Client: The target is a transcriptional regulator from Eubacteriales with an XRE-family helix-turn-helix domain.

Target sequence: MLGEQIKTLRLIRNLSQIELAKYLGVSKQSVSNWENNNIQPSVDLLVKIACYFGCSTDFLLELDNTRHVIEVTNLTAQQISHIQQLVKDFESLNQQLNTQDKVL

Starting binder: SRLRRYRREARRYFSKAQIRQLALAMDNIRENNPGMTALESMMKFYRMARLFYSEEATLAIARFVLERALRRDAGLDDDDEDDDD

The two are predicted to dock like this:
């Protein structure tokens, strides 16, 4: 839900609702209503929120689904290969973390 | 304990107040996504925190919030005692 995403990003930034409202040029009550899913922001405000947090509107709306994409257009084939191997290693590790007791 | 060690490592980058807020953000993710494992929730937390913090800082806090979530899922409450806060 959009309101949950806004709240989580605000908390990570260590911002109060008043501080976020000030940056966006809205009332604190507007921020509260968004975060509780009582009212949706306008499209213009949705874009402003995304710009403020440095993310996409798809990220805020959770429309980029569970698939994550790494942009590699400026990398060499060798660098891309290393990244692909790293992704593979993390995927294997994630599958093992189910019961792993060790951190390295 | 591992939890205490990870909190100490996160304190290199974040205040106690910031760590508390970051832990609340992880709690918020988990409450709103009950079908996610602790690891999946941590990965979402990481992606969101990386918008604002360095890779090193984000990894440090991610280890803490993941370990905290895993201990809660296992019923291993904080017998290590909270810090004074």
């Amino acid at each position: 839900m959009l309101g949950e995403q806004i709240k989580t990003l605000r908390l990570i930034r260590n911002l109060s609702q008043i501080e976020l409202a000030k940056y966006l040029g809205v009332s604190k009550q507007s921020v509260s209503n968004w975060e509780n899913n009582n009212i949706q922001p306008s499209v213009d405000l949705l874009v402003k929120i995304a710009c403020y947090f440095g993310c996409s509107t798809d990220f805020l709306l959770e429309l980029d689904n569970t698939r994550h994409v790494i942009e590699v257009t400026n990398l060499t084939a060798q660098q891309i290969s290393h990244i692909q191997q790293l992704v593979k290693d993390f995927e294997s590790l994630n599958q093992q973390l189910n019961t792993q007791d060790k951190v390295l | 304990s591992r939890l205490r060690r990870y909190r100490r490592e996160a304190r290199r980058y974040f205040s106690k107040a910031q760590i508390r807020q970051l832990a609340l953000a992880m709690d918020n993710i988990r409450e709103n996504n009950p079908g996610m494992t602790a690891l999946e929730s941590m990965m979402k937390f990481y992606r969101m925190a990386r918008l604002f913090y360095s890779e090193e800082a984000t990894l440090a806090i991610a280890r803490f919030v993941l370990e905290r979530a895993l201990r809660r899922d296992a019923g291993l409450d904080d017998d290590d005692e909270d810090d004074d806060d």

Consultant: Every structure and outcome here is computed rather than measured, with each effect judged by comparing predicted interfaces.

Client: What happens if the binder changes arginine 7 to tyrosine, glutamine 18 to glutamate and asparagine 28 to valine?

Consultant: Predicted affinity rises, and this becomes the parent sequence. Position 7 makes no steady contact either way, and position 18 stays against target Asn14. In helix 2, Val28 keeps asparagine's contact with target Lys7 but cannot hydrogen-bond to Thr8. Binder Arg47 also loses its salt bridge to target Asp64. These contacts don't explain the gain, and no single edit can take credit.

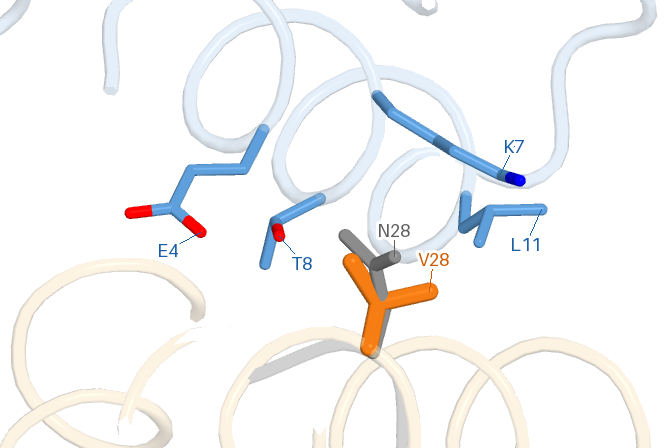
Asparagine 28 to valine, with the old side chain gray, the new one orange, and target Glu4, Lys7, Thr8 and Leu11 blue. In every panel, a dashed line is a polar contact in that particular model; the text goes by what most predictions agree on, which may be fewer bonds.

Client: How about glutamate 40 to asparagine, leucine 51 to methionine and glutamate 67 to lysine?

Consultant: That design scores below the parent sequence. In helix 3, Met51 keeps leucine's contacts with target Cys55 and Phe59 and adds Leu9, while the binder shifts. The other positions have no steady contact before or after, so the cause is unclear.

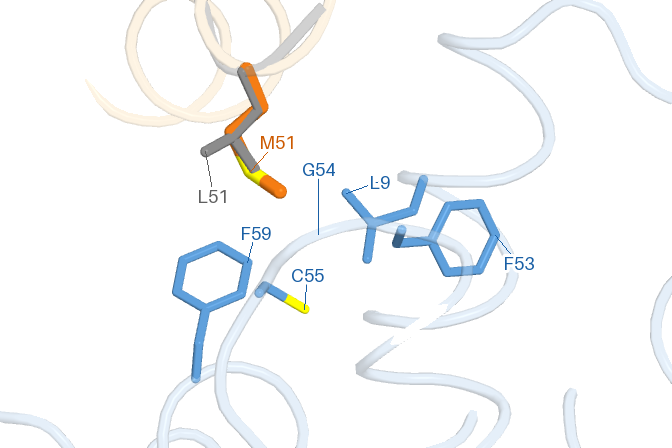
Leucine 51 to methionine, near target Leu9, Cys55 and Phe59.

Client: And methionine 48 to lysine with phenylalanine 52 to methionine?

Consultant: The pair is predicted to be severely damaging, leaving no reliable binding arrangement. Binder Met48 lies against target Gln5, Thr8, Leu9 and Phe59, and binder Phe52 against Leu9, Ile12, Arg13 and Phe53. Putting a charge into this largely hydrophobic patch while removing an aromatic ring probably spoils the packing.

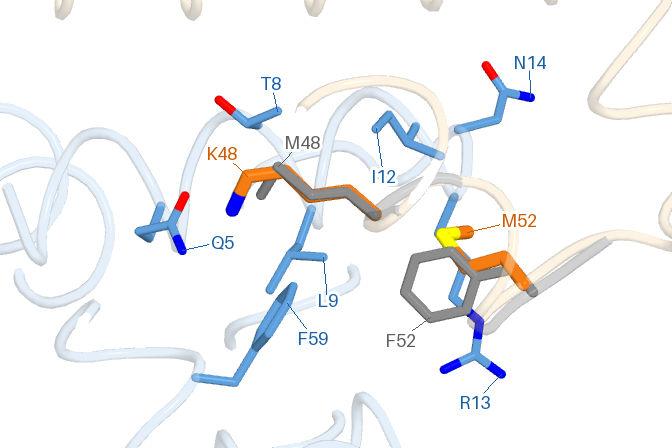
Methionine 48 to lysine and phenylalanine 52 to methionine, beside target Thr8, Leu9, Ile12 and Phe59.

Client: What about glutamate 18 to glutamine, valine 28 to leucine and methionine 48 to tyrosine?

Consultant: This is predicted to bind more weakly. Gln18 still meets target Asn14, and Leu28 reaches Thr8 as well as Lys7. Tyr48 keeps methionine's partners, adds target Ile12 and hydrogen-bonds to Gln5. The binder shifts, regaining the salt bridge to target Asp64, but its Ala25 leaves target Leu11. The bulkier side chains may displace it from a better fit.

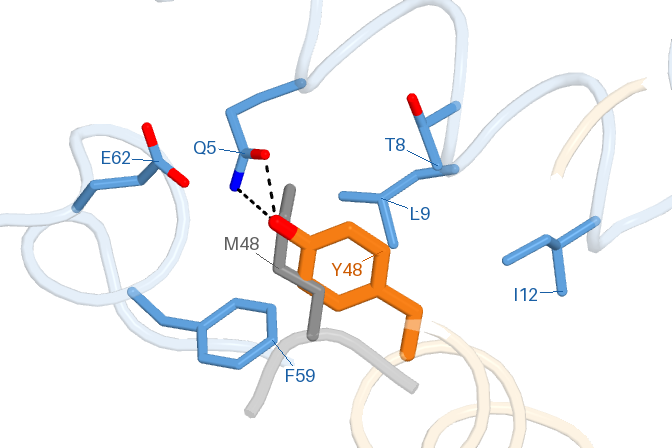
Methionine 48 to tyrosine, among target Gln5, Thr8, Leu9, Ile12 and Phe59.

Client: Suppose we combine alanine 25 to glutamate, leucine 39 to tyrosine and alanine 49 to arginine.

Consultant: Predicted affinity falls steeply, and the binder's placement becomes uncertain. In the parent sequence, Ala25 sits against target Leu11 and Ile12, while Leu39 grazes target Phe90 and Ala49 grazes Ile12. Swapping both alanines for large, charged residues beside nonpolar surface is a plausible cause, though the tyrosine may contribute.

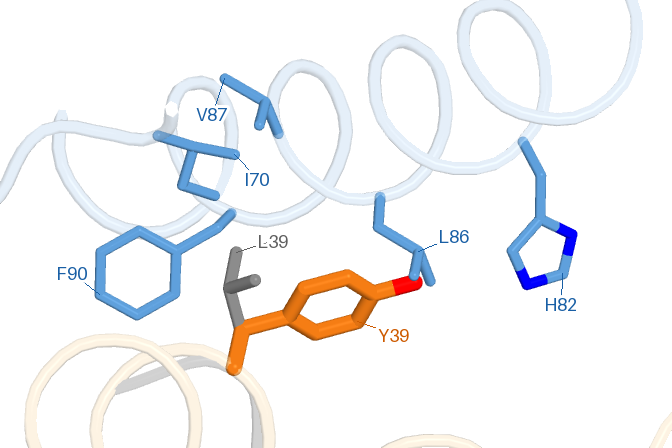
Leucine 39 to tyrosine, near target Ile70, Leu86 and Phe90.

Client: What do lysine 44 to leucine and leucine 59 to isoleucine do?

Consultant: They score far below the parent sequence, with no dependable complex. Binder Lys44, in helix 3, forms a salt bridge with target Glu62 that leucine cannot make. Since binder Leu59 has no steady contact here, losing the charge is the likelier explanation.

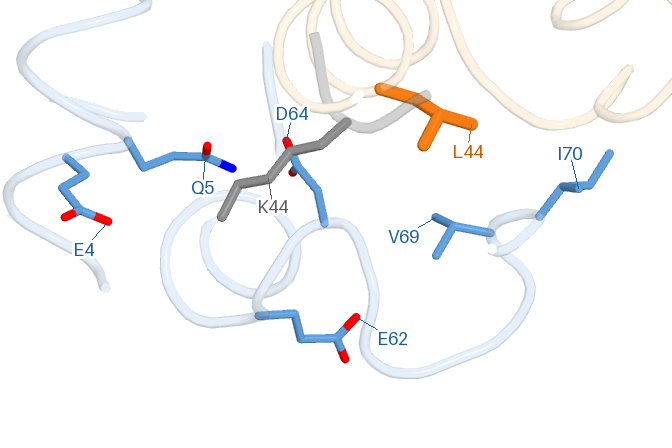
Lysine 44 to leucine, near target Gln5, Glu62 and Asp64.

Client: And arginine 47 to glutamate with leucine 66 to isoleucine?

Consultant: The design is predicted to bind much more weakly, and its position is unresolved. Binder Arg47 rests on target Phe59, within reach of acidic Asp64, which might repel a glutamate. Binder Leu66 has no steady contact, although its edit cannot be ruled out.

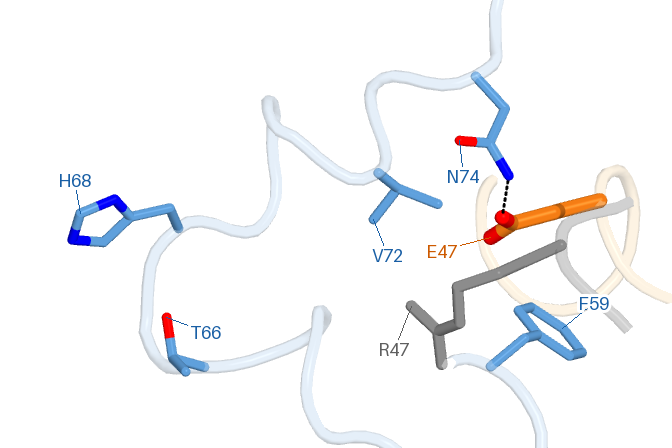
Arginine 47 to glutamate, near target Phe59, Thr66 and His68.

Client: How do threonine 37 to serine and methionine 43 to leucine fare?

Consultant: They are predicted to be tolerated, scoring about level, so the parent sequence stays. Position 37, in a loop, makes no steady contact with either residue. Binder Met43 only brushes target Ile70, whereas Leu43 meets Ile83 as the binder shifts. One hydrophobic contact seems to stand in for another.

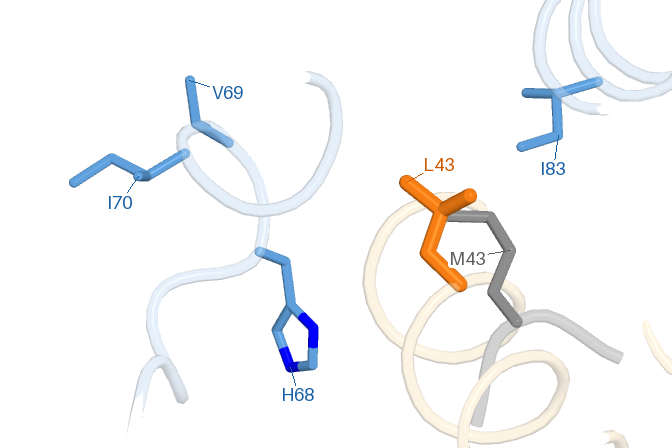
Methionine 43 to leucine, with target Ile70 and Ile83.

Client: What about lysine 44 to tyrosine plus alanine 49 to lysine?

Consultant: Predicted affinity falls sharply, and no trustworthy arrangement emerges. Tyrosine cannot preserve the salt bridge to target Glu62, and Lys49 puts a long, charged side chain where alanine just reaches target Ile12. Either could be responsible.

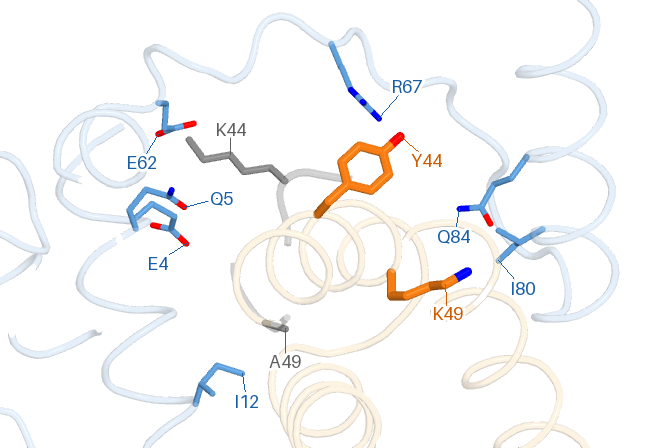
Lysine 44 to tyrosine and alanine 49 to lysine, with target Gln5, Ile12 and Glu62.

Client: And lysine 44 to arginine alone?

Consultant: It scores below the parent sequence. Arg44 keeps the salt bridge to target Glu62, and binder Arg47 regains its own to Asp64, so the contacts don't account for the drop. Positive charge alone appears insufficient, and lysine's slimmer tip may fit better.

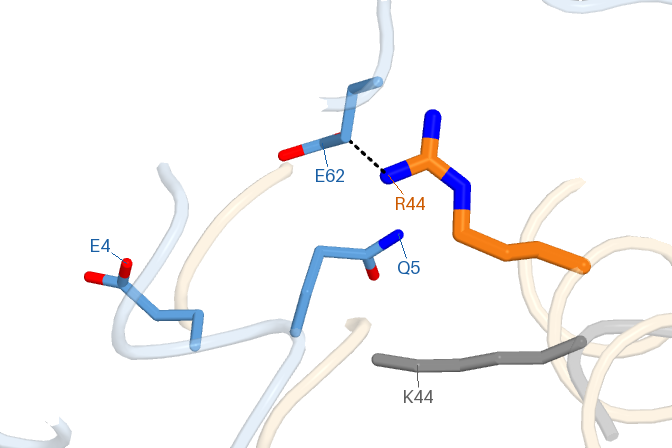
Lysine 44 to arginine, beside target Glu4, Gln5 and Glu62.

Client: What does arginine 47 to lysine do?

Consultant: Predicted affinity is essentially unchanged, and the parent sequence keeps arginine. Lys47 still lies against target Phe59 and adds a salt bridge to Asp64. Either long, positive side chain seems to serve, and the added bridge brings no evident benefit.

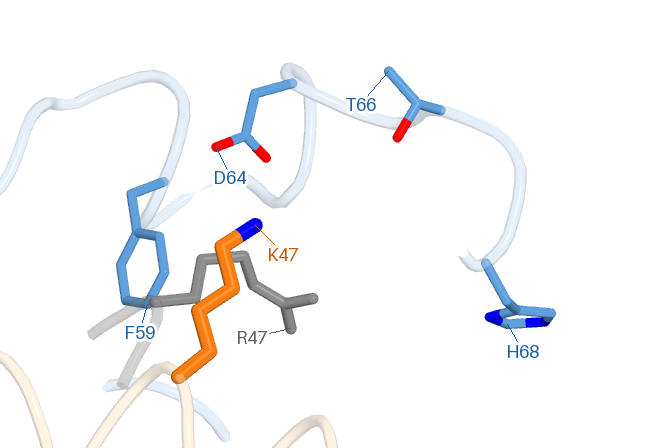
Arginine 47 to lysine, with target Phe59 and Asp64.

Client: How about alanine 25 to leucine with arginine 63 to leucine?

Consultant: That is predicted to be highly damaging, with no convincing placement on the target. Binder Arg63 has no steady contact, so suspicion falls on position 25, against target Leu11 and Ile12. Designs with glutamate or hydrophobic leucine there both fare badly, suggesting a lack of room, though neither edit is isolated.

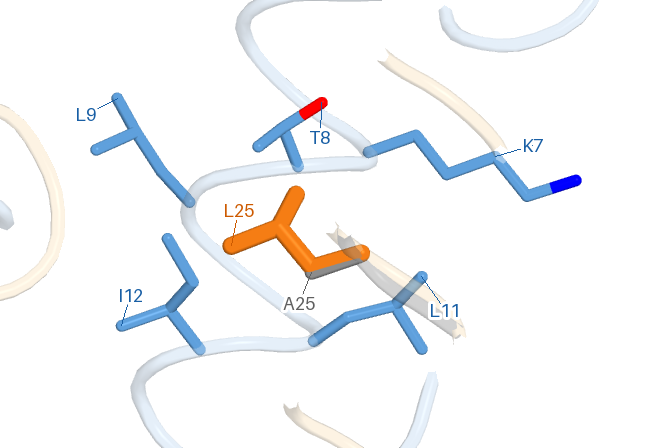
Alanine 25 to leucine, facing target Thr8, Leu11 and Ile12.

Client: And leucine 22 to methionine?

Consultant: It is predicted to bind more tightly and becomes the parent sequence. Met22, in helix 2, touches target Ile12 just as leucine does, but the binder shifts. Its Gln21 now meets target Leu11, and in helix 4 its Leu59 and Leu70 reach target Leu86 and Leu97, respectively. Flexible, unbranched methionine may let the binder settle across a broader surface.

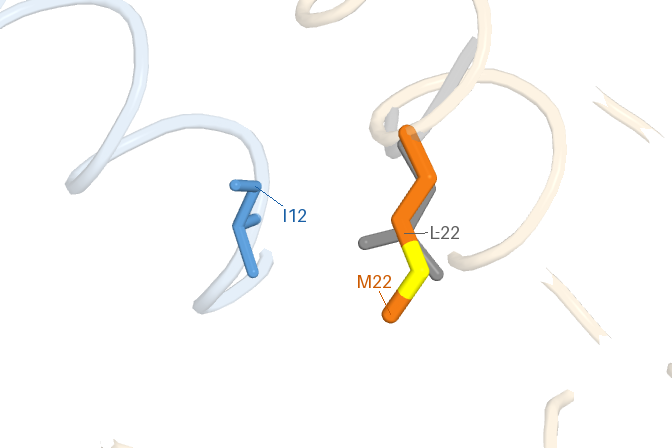
Leucine 22 to methionine, beside target Ile12.

Client: What follows from phenylalanine 52 to glycine and glutamate 55 to leucine?

Consultant: The design scores far below the parent sequence. Gly52 abandons target Leu9, Ile12 and Phe53 and only skims Arg13. Leu55 loses glutamate's hydrogen bond and packing with target His82. The binder shifts, also losing contacts with target Leu86, Phe90 and Leu97. Removing the ring probably leaves a cavity, and glycine tends to destabilize helices, but both edits may matter.

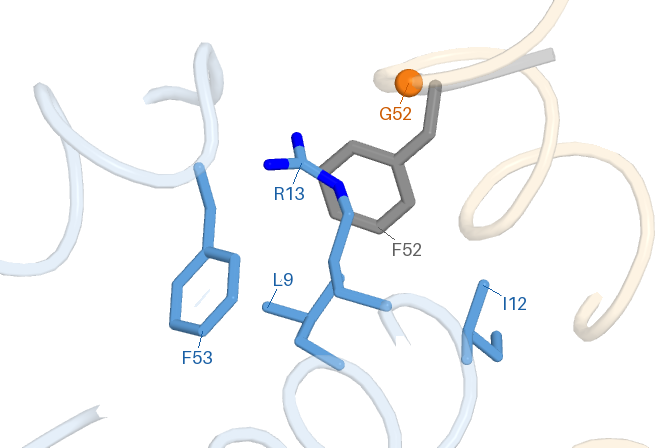
Phenylalanine 52 to glycine, with target Leu9, Ile12, Arg13 and Phe53.

Client: What about leucine 66 to tryptophan?

Consultant: Predicted affinity falls. In helix 4, Leu66 lightly touches target Phe90, whereas Trp66 leans on Leu86. The firmer contact doesn't explain the loss, though the large ring may fit awkwardly between the helices.

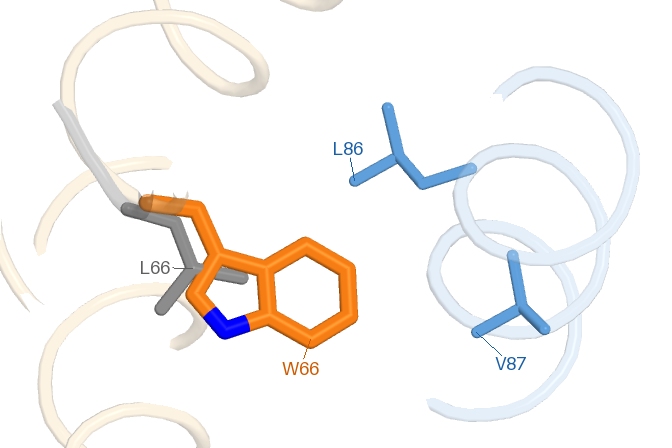
Leucine 66 to tryptophan, near target Leu86 and Val87.

Client: And asparagine 32 to lysine with phenylalanine 45 to arginine?

Consultant: Together they are predicted to be very damaging, and the complex is no longer well defined. Binder Asn32 touches target Glu4, which could in principle suit lysine. Binder Phe45 covers target Ile12, so replacing that hydrophobic ring with a charge is the more probable cause.

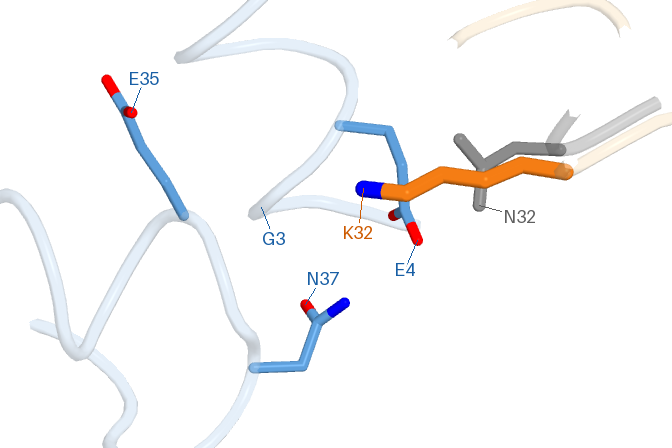
Asparagine 32 to lysine, near target Gly3 and Glu4.

Client: How do glutamine 21 to asparagine and glutamate 55 to phenylalanine compare?

Consultant: They are predicted to be advantageous, and both enter the parent sequence. Asn21 keeps the contact with target Leu11 and adds a hydrogen bond to Asn14. Phe55 gives up the hydrogen bond to target His82 but spreads across Gln79, His82 and Ile83, a helical surface that plausibly suits a flat, nonpolar ring. Binder Tyr46 also meets target Ile70, and binder Arg47 hydrogen-bonds to target Thr66. Either edit could carry the gain.

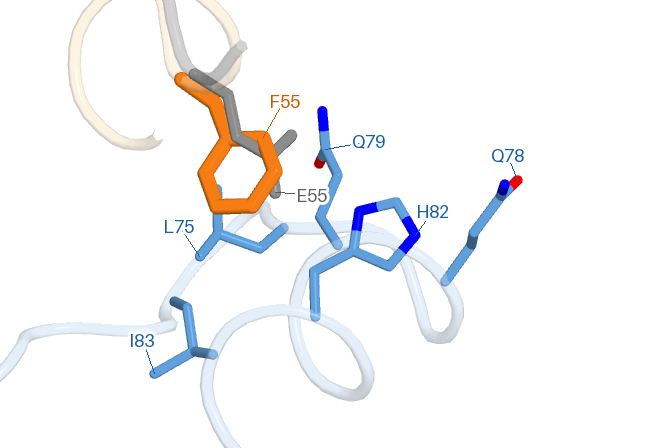
Glutamate 55 to phenylalanine, against target Gln79, His82 and Ile83.

Client: And glutamate 56 to aspartate?

Consultant: It scores about the same, so the parent sequence stands. Glu56 has no steady contact, and Asp56 just grazes target Gln79, while binder Arg63 loses touch with target Leu86. This peripheral position seems to accept either acid.

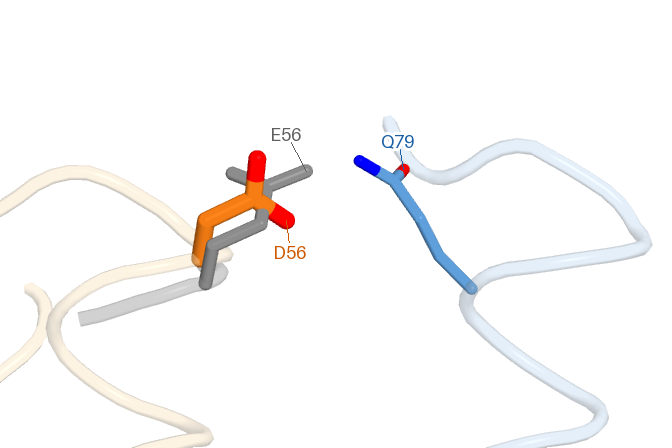
Glutamate 56 to aspartate, near target Gln79.

Client: What about isoleucine 29 to valine, phenylalanine 55 to tyrosine and leucine 59 to phenylalanine?

Consultant: That design is predicted to bind more weakly. Shorter Val29 hardly reaches target Thr8. Tyr55 loses target Gln79, His82 and Ile83, and Phe59 loses leucine's hold on His82 and Leu86. As the binder shifts, its Ala49 gains target Ile12, but contacts with target Ile70 and Phe90 and a hydrogen bond to Gln5 go. The added bulk may unseat helix 4.

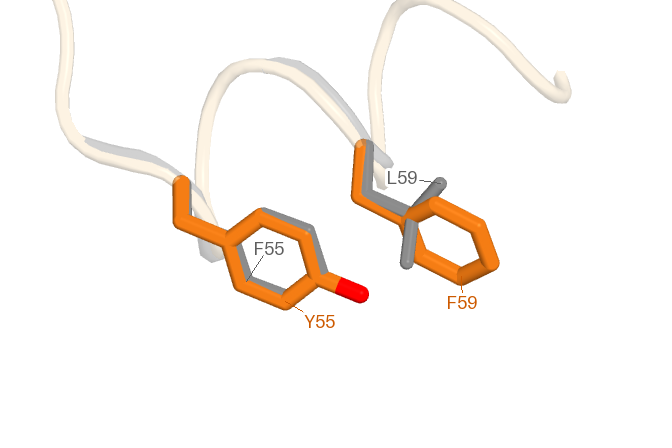
Phenylalanine 55 to tyrosine and leucine 59 to phenylalanine, with no target residue near enough to draw.

Client: Which design is best overall?

Consultant: The one carrying arginine 7 to tyrosine, glutamine 18 to glutamate, glutamine 21 to asparagine, leucine 22 to methionine, asparagine 28 to valine and glutamate 55 to phenylalanine. It scores far above the start, with a confidently predicted interface.

Its sequence: SRLRRYYREARRYFSKAEIRNMALAMDVIRENNPGMTALESMMKFYRMARLFYSFEATLAIARFVLERALRRDAGLDDDDEDDDD

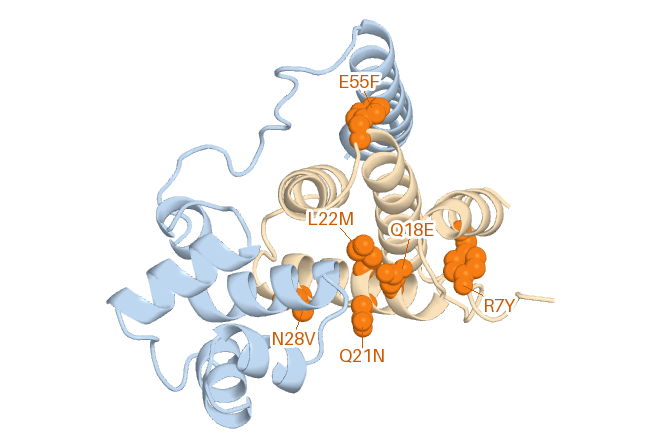
The whole final complex, with the target pale blue, the binder pale orange and side chains that differ from the start as orange spheres.

Client: So what does this target want from a binder?

Consultant: The predictions favor hydrophobic cover over target Leu9, Leu11, Ile12, Phe53 and Phe59. The binder supplies it with flexible methionines at 22 and 48, phenylalanines at 45 and 52, leucine at 51 and a small alanine at 25. Alongside, they favor lysine specifically at binder position 44, facing target Glu62, and arginine or lysine at 47, near target Asp64.

A further patch, from target Gln79 to Phe90, takes the binder's Phe55, Leu59 and Leu66, while binder Asn21 offers a hydrogen bond to target Asn14. Several of these preferences rest on combined edits and remain inferences.

The predictions argue against charges at binder positions 45, 48 and 49, an acid at 47, losing the ring at 52, and extra bulk at 25, 48, 59 or 66. An added contact or salt bridge does not by itself raise predicted affinity.